Side-chain replacements in a minibinder against a DUF6984 domain-containing protein

The target is a DUF6984 domain-containing protein from Pseudomonadota.

Target sequence (possibly a single domain): MSRPLTEAEKGVIRAVAERLPPDRQRQLLVDLERAAARPATSDSARVCFEIAGYERPPYRGQHSFGVEGELLDKDGAKLAFDLFADENDRLLELELIRWGVGDLIDPDWTSLKLYPD

Starting binder sequence: DVFEEVEREFDRIEAILRRRGDPEALAALRRYRERLYRRRAEEGPNDEFYRRFLARAARHISRHLRSQ

Predicted starting complex, target first:
């Protein structure tokens, strides 16, 4: 079951888009406008996106948009951030990897730092 | 076989982290490996993804080690 994106999800996707070449940036922002989110794990550490009006082909792999980062979980644990595209460079998945014991708690998106190129 | 090469590299990284006694990094490595296996099981072979996934994990671990 899909849901609207949170303001944090929209914000990070916009921040990623700002780092991309113009054609890729334009496509990601269009995808964002049409996106719904579907958590892929119970703790939402992996969130898949559905794009209204885009018939996503069967999976043939995914690749990072090339913009990685880190942020802090509620308890101060590091979270590794990445955003993935499908084979057509369309918005596919947001992933957080928790550097600590246990599942994702509550990411502090205000702590997000995207790594330099 | 790329998947086997990636597995061996994760084993090597794990050994390094165990010698350092870094439970935070070991927890992260476990999650990277879990994600790798899950994607392989769900979506089938993808050598390009495996190489890129290893590179991503290695970069994050390297950043962590430098911040120690």
């Amino acid at each position: 079951m899909s849901r609207p994106l949170t303001e944090a999800e929209k914000g990070v996707i916009r921040a990623v888009a700002e780092r991309l070449p113009p054609d890729r940036q334009r496509q990601l922002l269009v995808d964002l406008e049409r996106a719904a989110a579907r958590p892929a794990t119970s703790d939402s550490a992996r969130v898949c996106f559905e794009i209204a009006g885009y018939e996503r082909p069967p999976y043939r792999g995914q690749h990072s948009f090339g913009v990685e980062g880190e942020l802090l979980d509620k308890d101060g644990a590091k979270l590794a951030f990445d955003l993935f595209a499908d084979e057509n460079d369309r918005l596919l998945e947001l992933e957080l990897i928790r550097w600590g014991v246990g599942d994702l708690i509550d990411p502090d998106w205000t702590s997000l730092k995207l790594y330099p190129d | 076989d790329v998947f086997e090469e990636v597995e061996r590299e994760f084993d090597r990284i794990e050994a390094i982290l165990r010698r350092r006694g870094d439970p935070e990094a070991l927890a992260a490595l476990r999650r990277y490996r879990e994600r790798l296996y899950r994607r392989r099981a769900e979506e089938g072979p993808n050598d390009e993804f495996y190489r890129r996934f290893l590179a991503r994990a290695a970069r994050h671990i390297s950043r962590h080690l430098r911040s120690q």

All structures and changes in binding are computed from modelled interfaces, not measured.

(1) R31K leaves predicted binding about the same, and the starting design remains the running best. In binder helix 2, Arg31 lies against target Ile97 and hydrogen-bonds to the target backbone at Arg98, Gly100 and Gly102. Lysine keeps all of this except the Arg98 bond, which apparently suffices here.

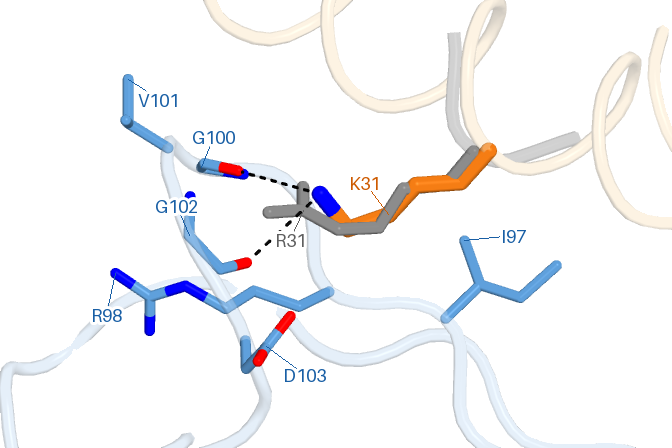
R31K, with the old side chain in gray, the new one in orange and target residues, including Ile97, Arg98, Gly100 and Gly102, in blue. The close-ups each come from a single predicted structure, whose polar contacts are dashed; the discussion ignores those that don't recur across predictions.

(2) With E43H/I61L, predicted binding is stronger, and this variant becomes the running best. In a binder loop, His43 still rests on target Tyr59 but lacks the glutamate's hydrogen bond. In helix 3, Leu61 meets target Trp99 as isoleucine did. These contacts neither explain the gain nor assign it to one replacement.

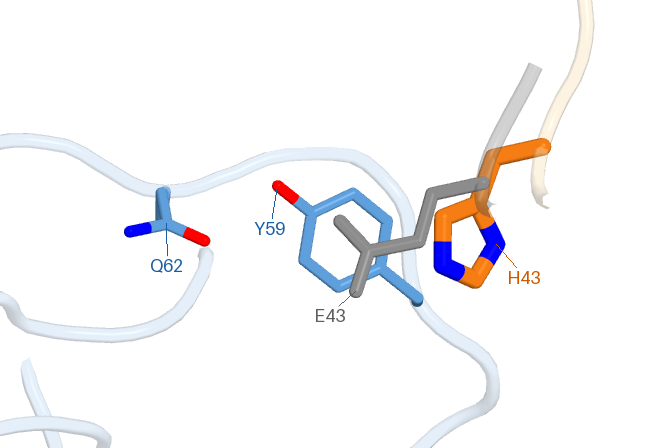
E43H beside target Tyr59 and Gln62.

(3) R31H/R56H/R59N is expected to be a much weaker binder and is set aside. The variant cannot be placed reliably on the target. In the running best, Arg31 bonds to the target backbone, while Arg56 and Arg59 in helix 3 pair with target Glu95 and Glu68, respectively. Shorter, largely uncharged side chains probably cannot sustain these interactions.

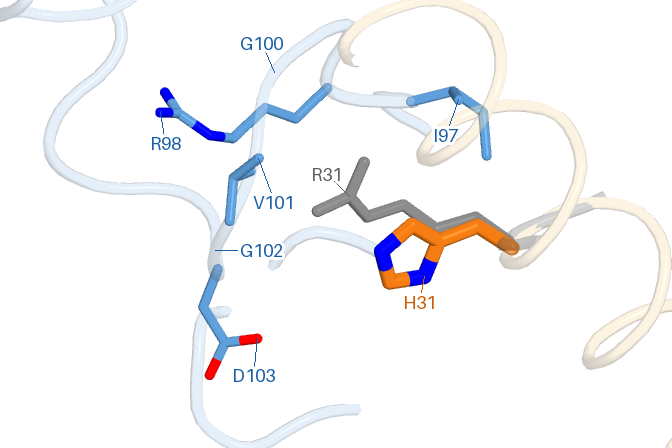
R31H, laid onto the earlier design's pose, near target Ile97, Arg98, Gly100 and Gly102.

(4) R38E is predicted to be very helpful and is carried forward. Arg38 in binder helix 2 sits near target Arg46, so reversing its charge plausibly relieves repulsion, although Glu38 makes no stable contact itself. Target Arg46 now forms a salt bridge with binder Glu42 and touches binder Arg35, while binder Glu24 and Ala25 lose their packing against target Trp99.

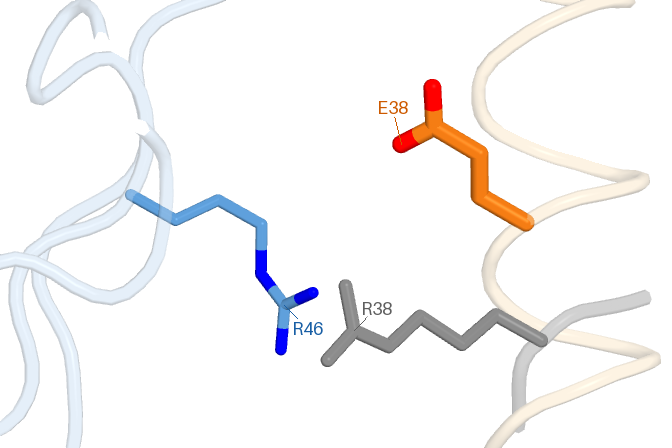
R38E beside target Arg46.

(5) A28E makes predicted binding much weaker and is dropped. The methyl group of Ala28, in binder helix 2, sits against target Trp99. No reliable complex emerges with glutamate, which suggests that a larger, charged group fits poorly beside this ring.

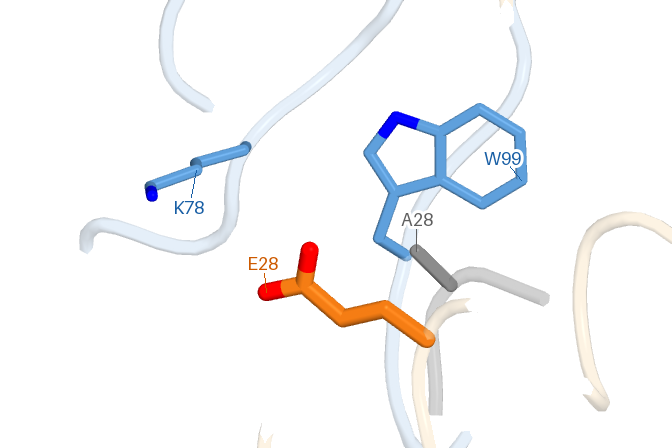
A28E with target Lys78 and Trp99.

(6) For E24D/Y32L/R63K, predicted binding is much weaker, and the running best stands. Before the change, binder Glu24 only grazes target Trp99, binder Tyr32 contacts target Ile97 and Trp99, and binder Arg63 lies on target Tyr115. Losing the aromatic ring is a plausible cause, but the variant's placement is uncertain and no replacement is isolated.

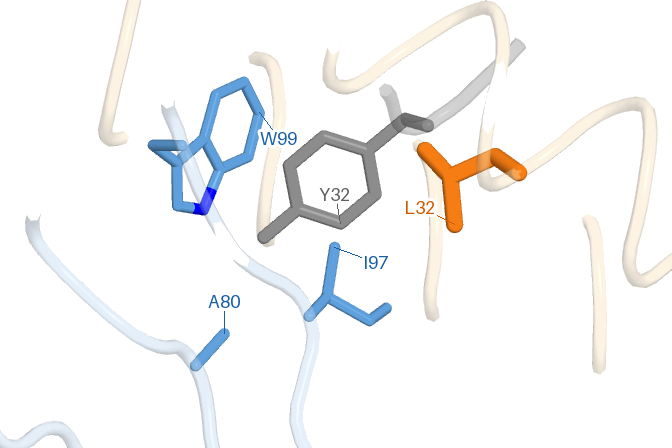
Y32L with target Ala80, Ile97 and Trp99.

(7) A28T/R35D is predicted to be very harmful and is not kept. The variant has no dependable bound arrangement. Binder Arg35, in helix 2, pairs with target Glu95 and bonds to the backbone of target Leu96, so aspartate would bring like charges together. Threonine may also crowd target Trp99, and either replacement could be responsible.

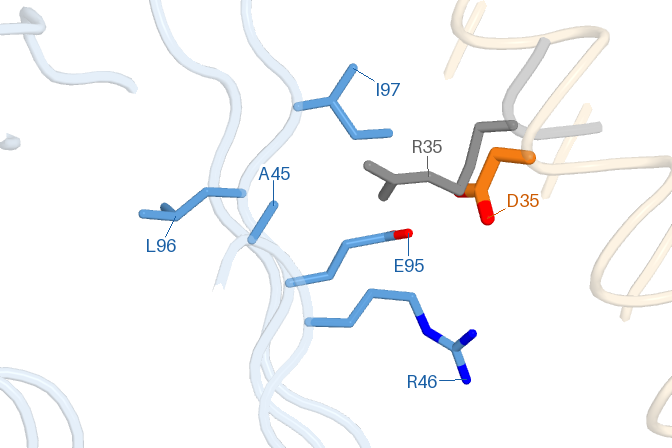
R35D with target Arg46, Glu95, Leu96 and Ile97.

(8) Y32W is expected to give a stronger binder and joins the running best. Tyr32 in binder helix 2 contacts target Ile97 and Trp99, with a hydrogen bond to the latter. Tryptophan keeps Ile97 and exchanges Trp99 for target Ala80. Its larger ring may cover this nonpolar patch of the target's strands better.

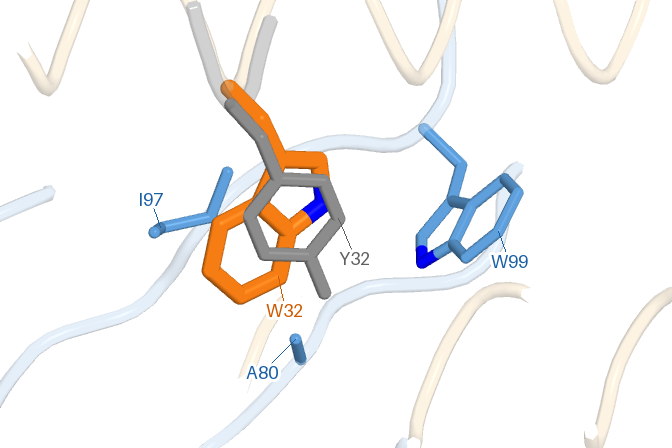
Y32W with target Ala80, Ile97 and Trp99.

(9) With R39H, predicted binding is much weaker, so arginine stays. From binder helix 2, Arg39 forms salt bridges with target Glu93 and Glu95, despite lying near target Arg46. Histidine instead packs against and hydrogen-bonds to target Tyr59, apparently a poor exchange for the charge pairing.

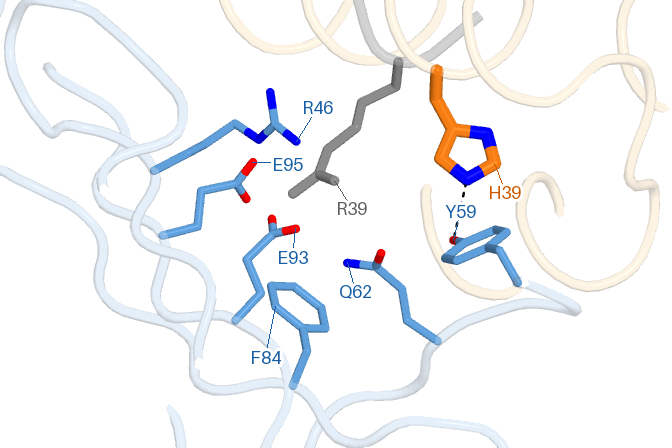
R39H among target Arg46, Tyr59, Glu93 and Glu95.

(10) R30L/R35V/R56K is predicted to be helpful, and all three replacements are carried forward. Binder Leu30 has no lasting target contact. Val35 keeps the packing on target Ile97 but gives up arginine's links to target Arg46, Glu95 and Leu96. Lys56 preserves the salt bridges to target Asp82 and Glu95 and also touches target Glu68. Elsewhere, binder Asp47 gains a hydrogen bond to target Tyr59, and binder Arg52 to the backbone of target Gln62. No single change can be credited.

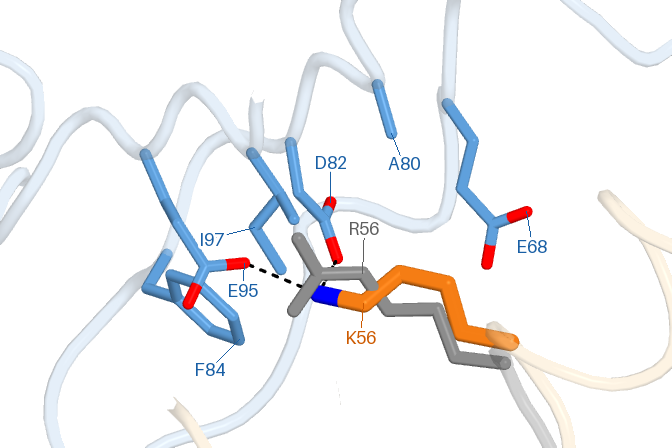
R56K with target Glu68, Asp82, Phe84 and Glu95.

(11) R31K, applied to the current running best, makes predicted binding much weaker and is discarded. Binder Arg31 bonds to the backbone of target Gly102, whereas lysine now only brushes that loop. In variant 1, lysine retains backbone bonds, so its tolerance seems to depend on whether the surrounding design lets it reach them.

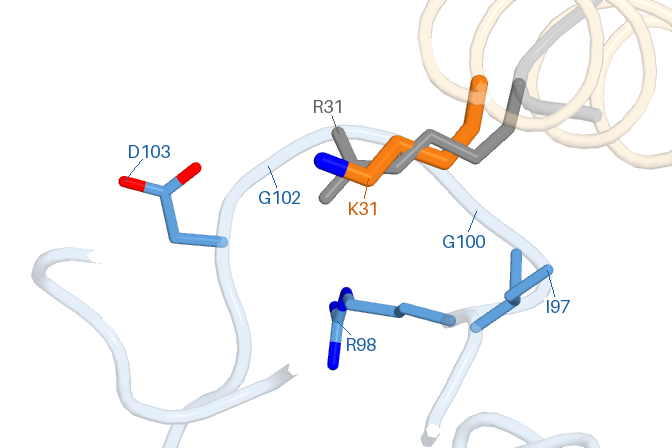
R31K near target Ile97, Arg98, Gly100, Gly102 and Asp103.

(12) H64F/S67G is expected to be a much weaker binder and is not retained. Near the end of binder helix 3, His64 hydrogen-bonds to target Lys78 and rests on target Trp99. Phenylalanine touches Lys78 but cannot form that bond, and it leaves Trp99. Glycine removes only a marginal contact with Lys78, though it may also loosen the helix.

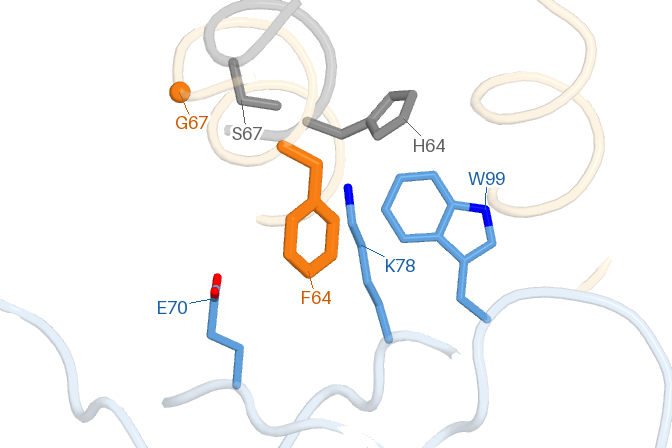
H64F/S67G with target Glu70, Lys78 and Trp99.

(13) For N46D/K56R, predicted binding is weaker, and the running best is unchanged. In the binder loop, Asp46 gains a hydrogen bond to target Tyr59 as Asp47 loses its own. Binder Arg56 keeps the salt bridges to target Asp82 and Glu95 but lacks lysine's contact with target Glu68. Either shift could account for the loss.

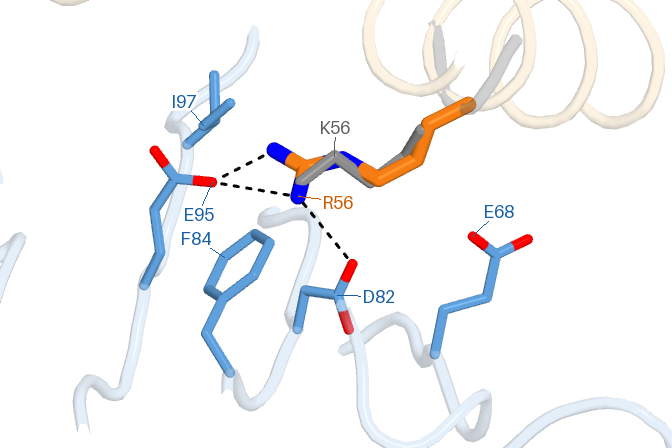
K56R with target Glu68, Asp82, Phe84 and Glu95.

(14) V35R is predicted to be harmless but brings no clear gain, so valine stays. Arginine restores contacts with target Arg46, Glu95 and Leu96, while the bonds from binder Asp47 and Arg52 disappear, and these changes may offset each other. Both side chains lie against target Ile97. R35V is therefore unlikely to explain the gain in variant 10 by itself.

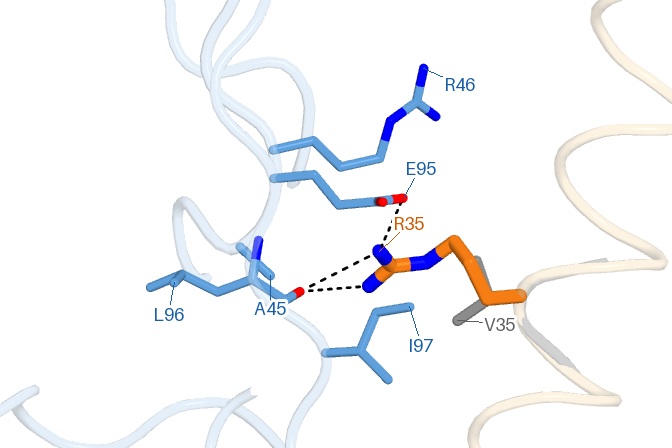
V35R with target Arg46, Glu95, Leu96 and Ile97.

(15) N46D/H64F/S67G gives much weaker predicted binding and is set aside. Binder Asp46 again takes over target Tyr59 from binder Asp47, and neither Phe64 nor Gly67 holds a target contact. Together with variant 12, this points to H64F/S67G as costly, plausibly through the lost histidine contacts with target Lys78 and Trp99.

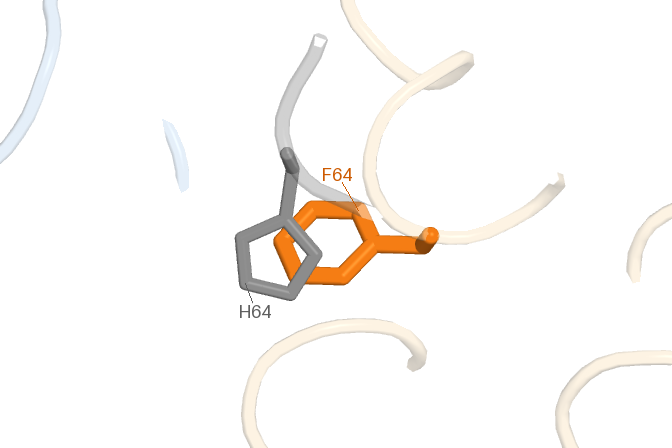
H64F, with the old binder laid onto the new pose and no target residue close enough to draw.

(16) R39K is predicted to be very harmful and is dropped. Lysine keeps the positive charge and the salt bridge to target Glu93 but loses that to target Glu95. Histidine also loses Glu95 in variant 9, suggesting that this binder position needs arginine's broad guanidinium group to span the neighbouring carboxylates.

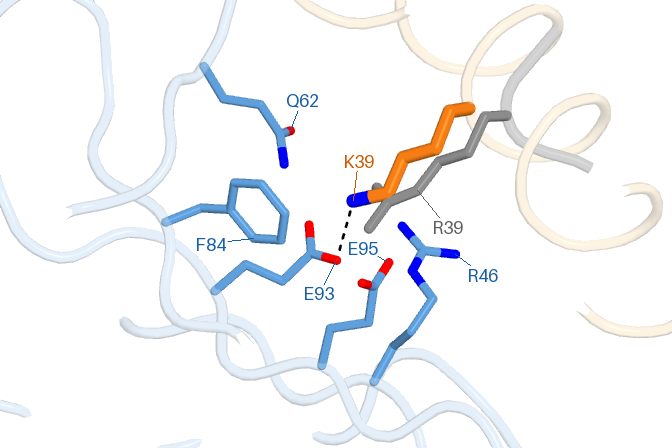
R39K among target Arg46, Glu93 and Glu95.

(17) With F49Y, predicted binding is much weaker, and phenylalanine is retained. In binder helix 3, either ring lies against target Gln62 and Phe84. Tyrosine adds a hydrogen bond to target Glu95, but binder Arg52 and His64 lose theirs to target Gln62 and Lys78. The hydroxyl may be costly to bury or may shift the helix.

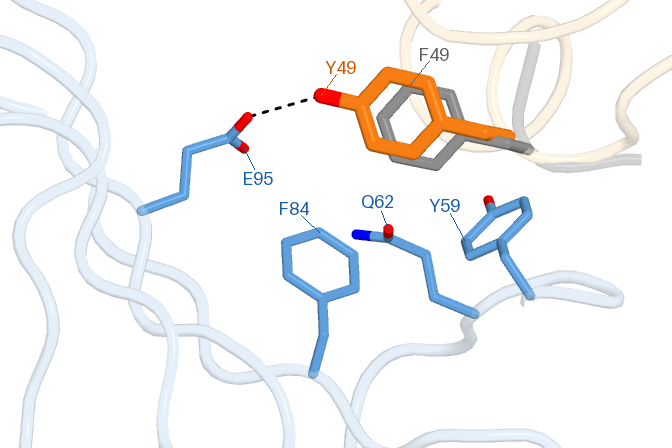
F49Y with target Tyr59, Gln62, Phe84 and Glu95.

(18) V35R/F49Y/R52A is expected to be a much weaker binder and is not adopted. Binder Arg35 and Tyr49 both engage target Glu95, while Ala52 cannot make arginine's bond to the backbone of target Gln62. Since V35R alone is about neutral and F49Y alone is very unfavorable, tyrosine is the likeliest cause. The effect of R52A remains unresolved.

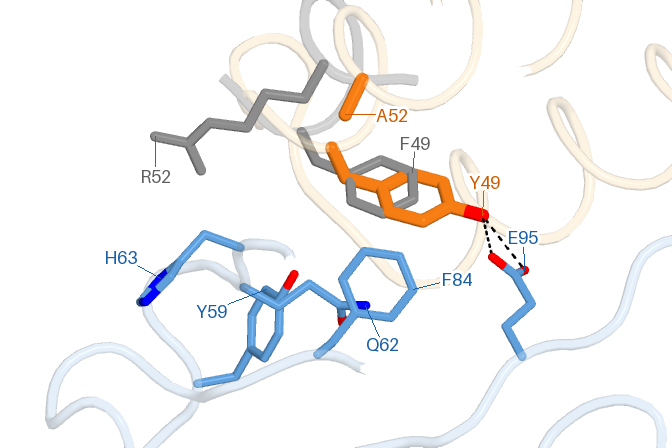
F49Y/R52A with target Tyr59, Gln62, His63, Phe84 and Glu95.

The best design overall is variant 10, which carries R30L/Y32W/R35V/R38E/E43H/R56K/I61L. Its interface is modelled with confidence, and its predicted binding is much stronger than that of the starting design.

Final binder sequence: DVFEEVEREFDRIEAILRRRGDPEALAALLRWREVLYERRAEHGPNDEFYRRFLAKAARHLSRHLRSQ

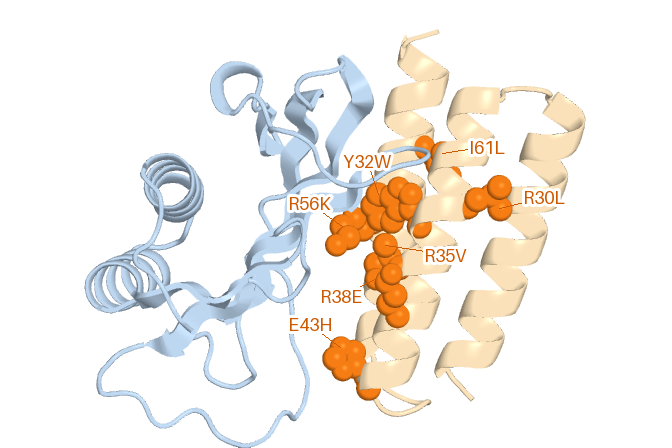
The whole final complex, with the target in pale blue, the binder in pale orange and side chains that differ from the start as orange spheres.

The predictions favor a binder that covers the target's nonpolar patch at Ala80, Ile97 and Trp99 and matches the charges around it. On the binder, this means a small Ala28 and a large aromatic Trp32, accompanied by valine or arginine at 35, Phe53 and Leu61. Binder Phe49 suits the separate surface at target Gln62 and Phe84. The target's acidic Glu68, Asp82, Glu93 and Glu95 are met by binder Arg39, Lys56 and Arg59, whereas binder position 38, near target Arg46, does much better with glutamate than with arginine. Binder Arg31 and His64 supply hydrogen bonds to the target's Gly102 backbone and Lys78, respectively.

The predictions disfavor glutamate at binder position 28, histidine or lysine at 39, tyrosine at 49, the H64F/S67G pair and, in the final design, lysine at 31. Against this target, neither keeping a charge nor adding a hydrogen bond ensures that predicted binding is preserved.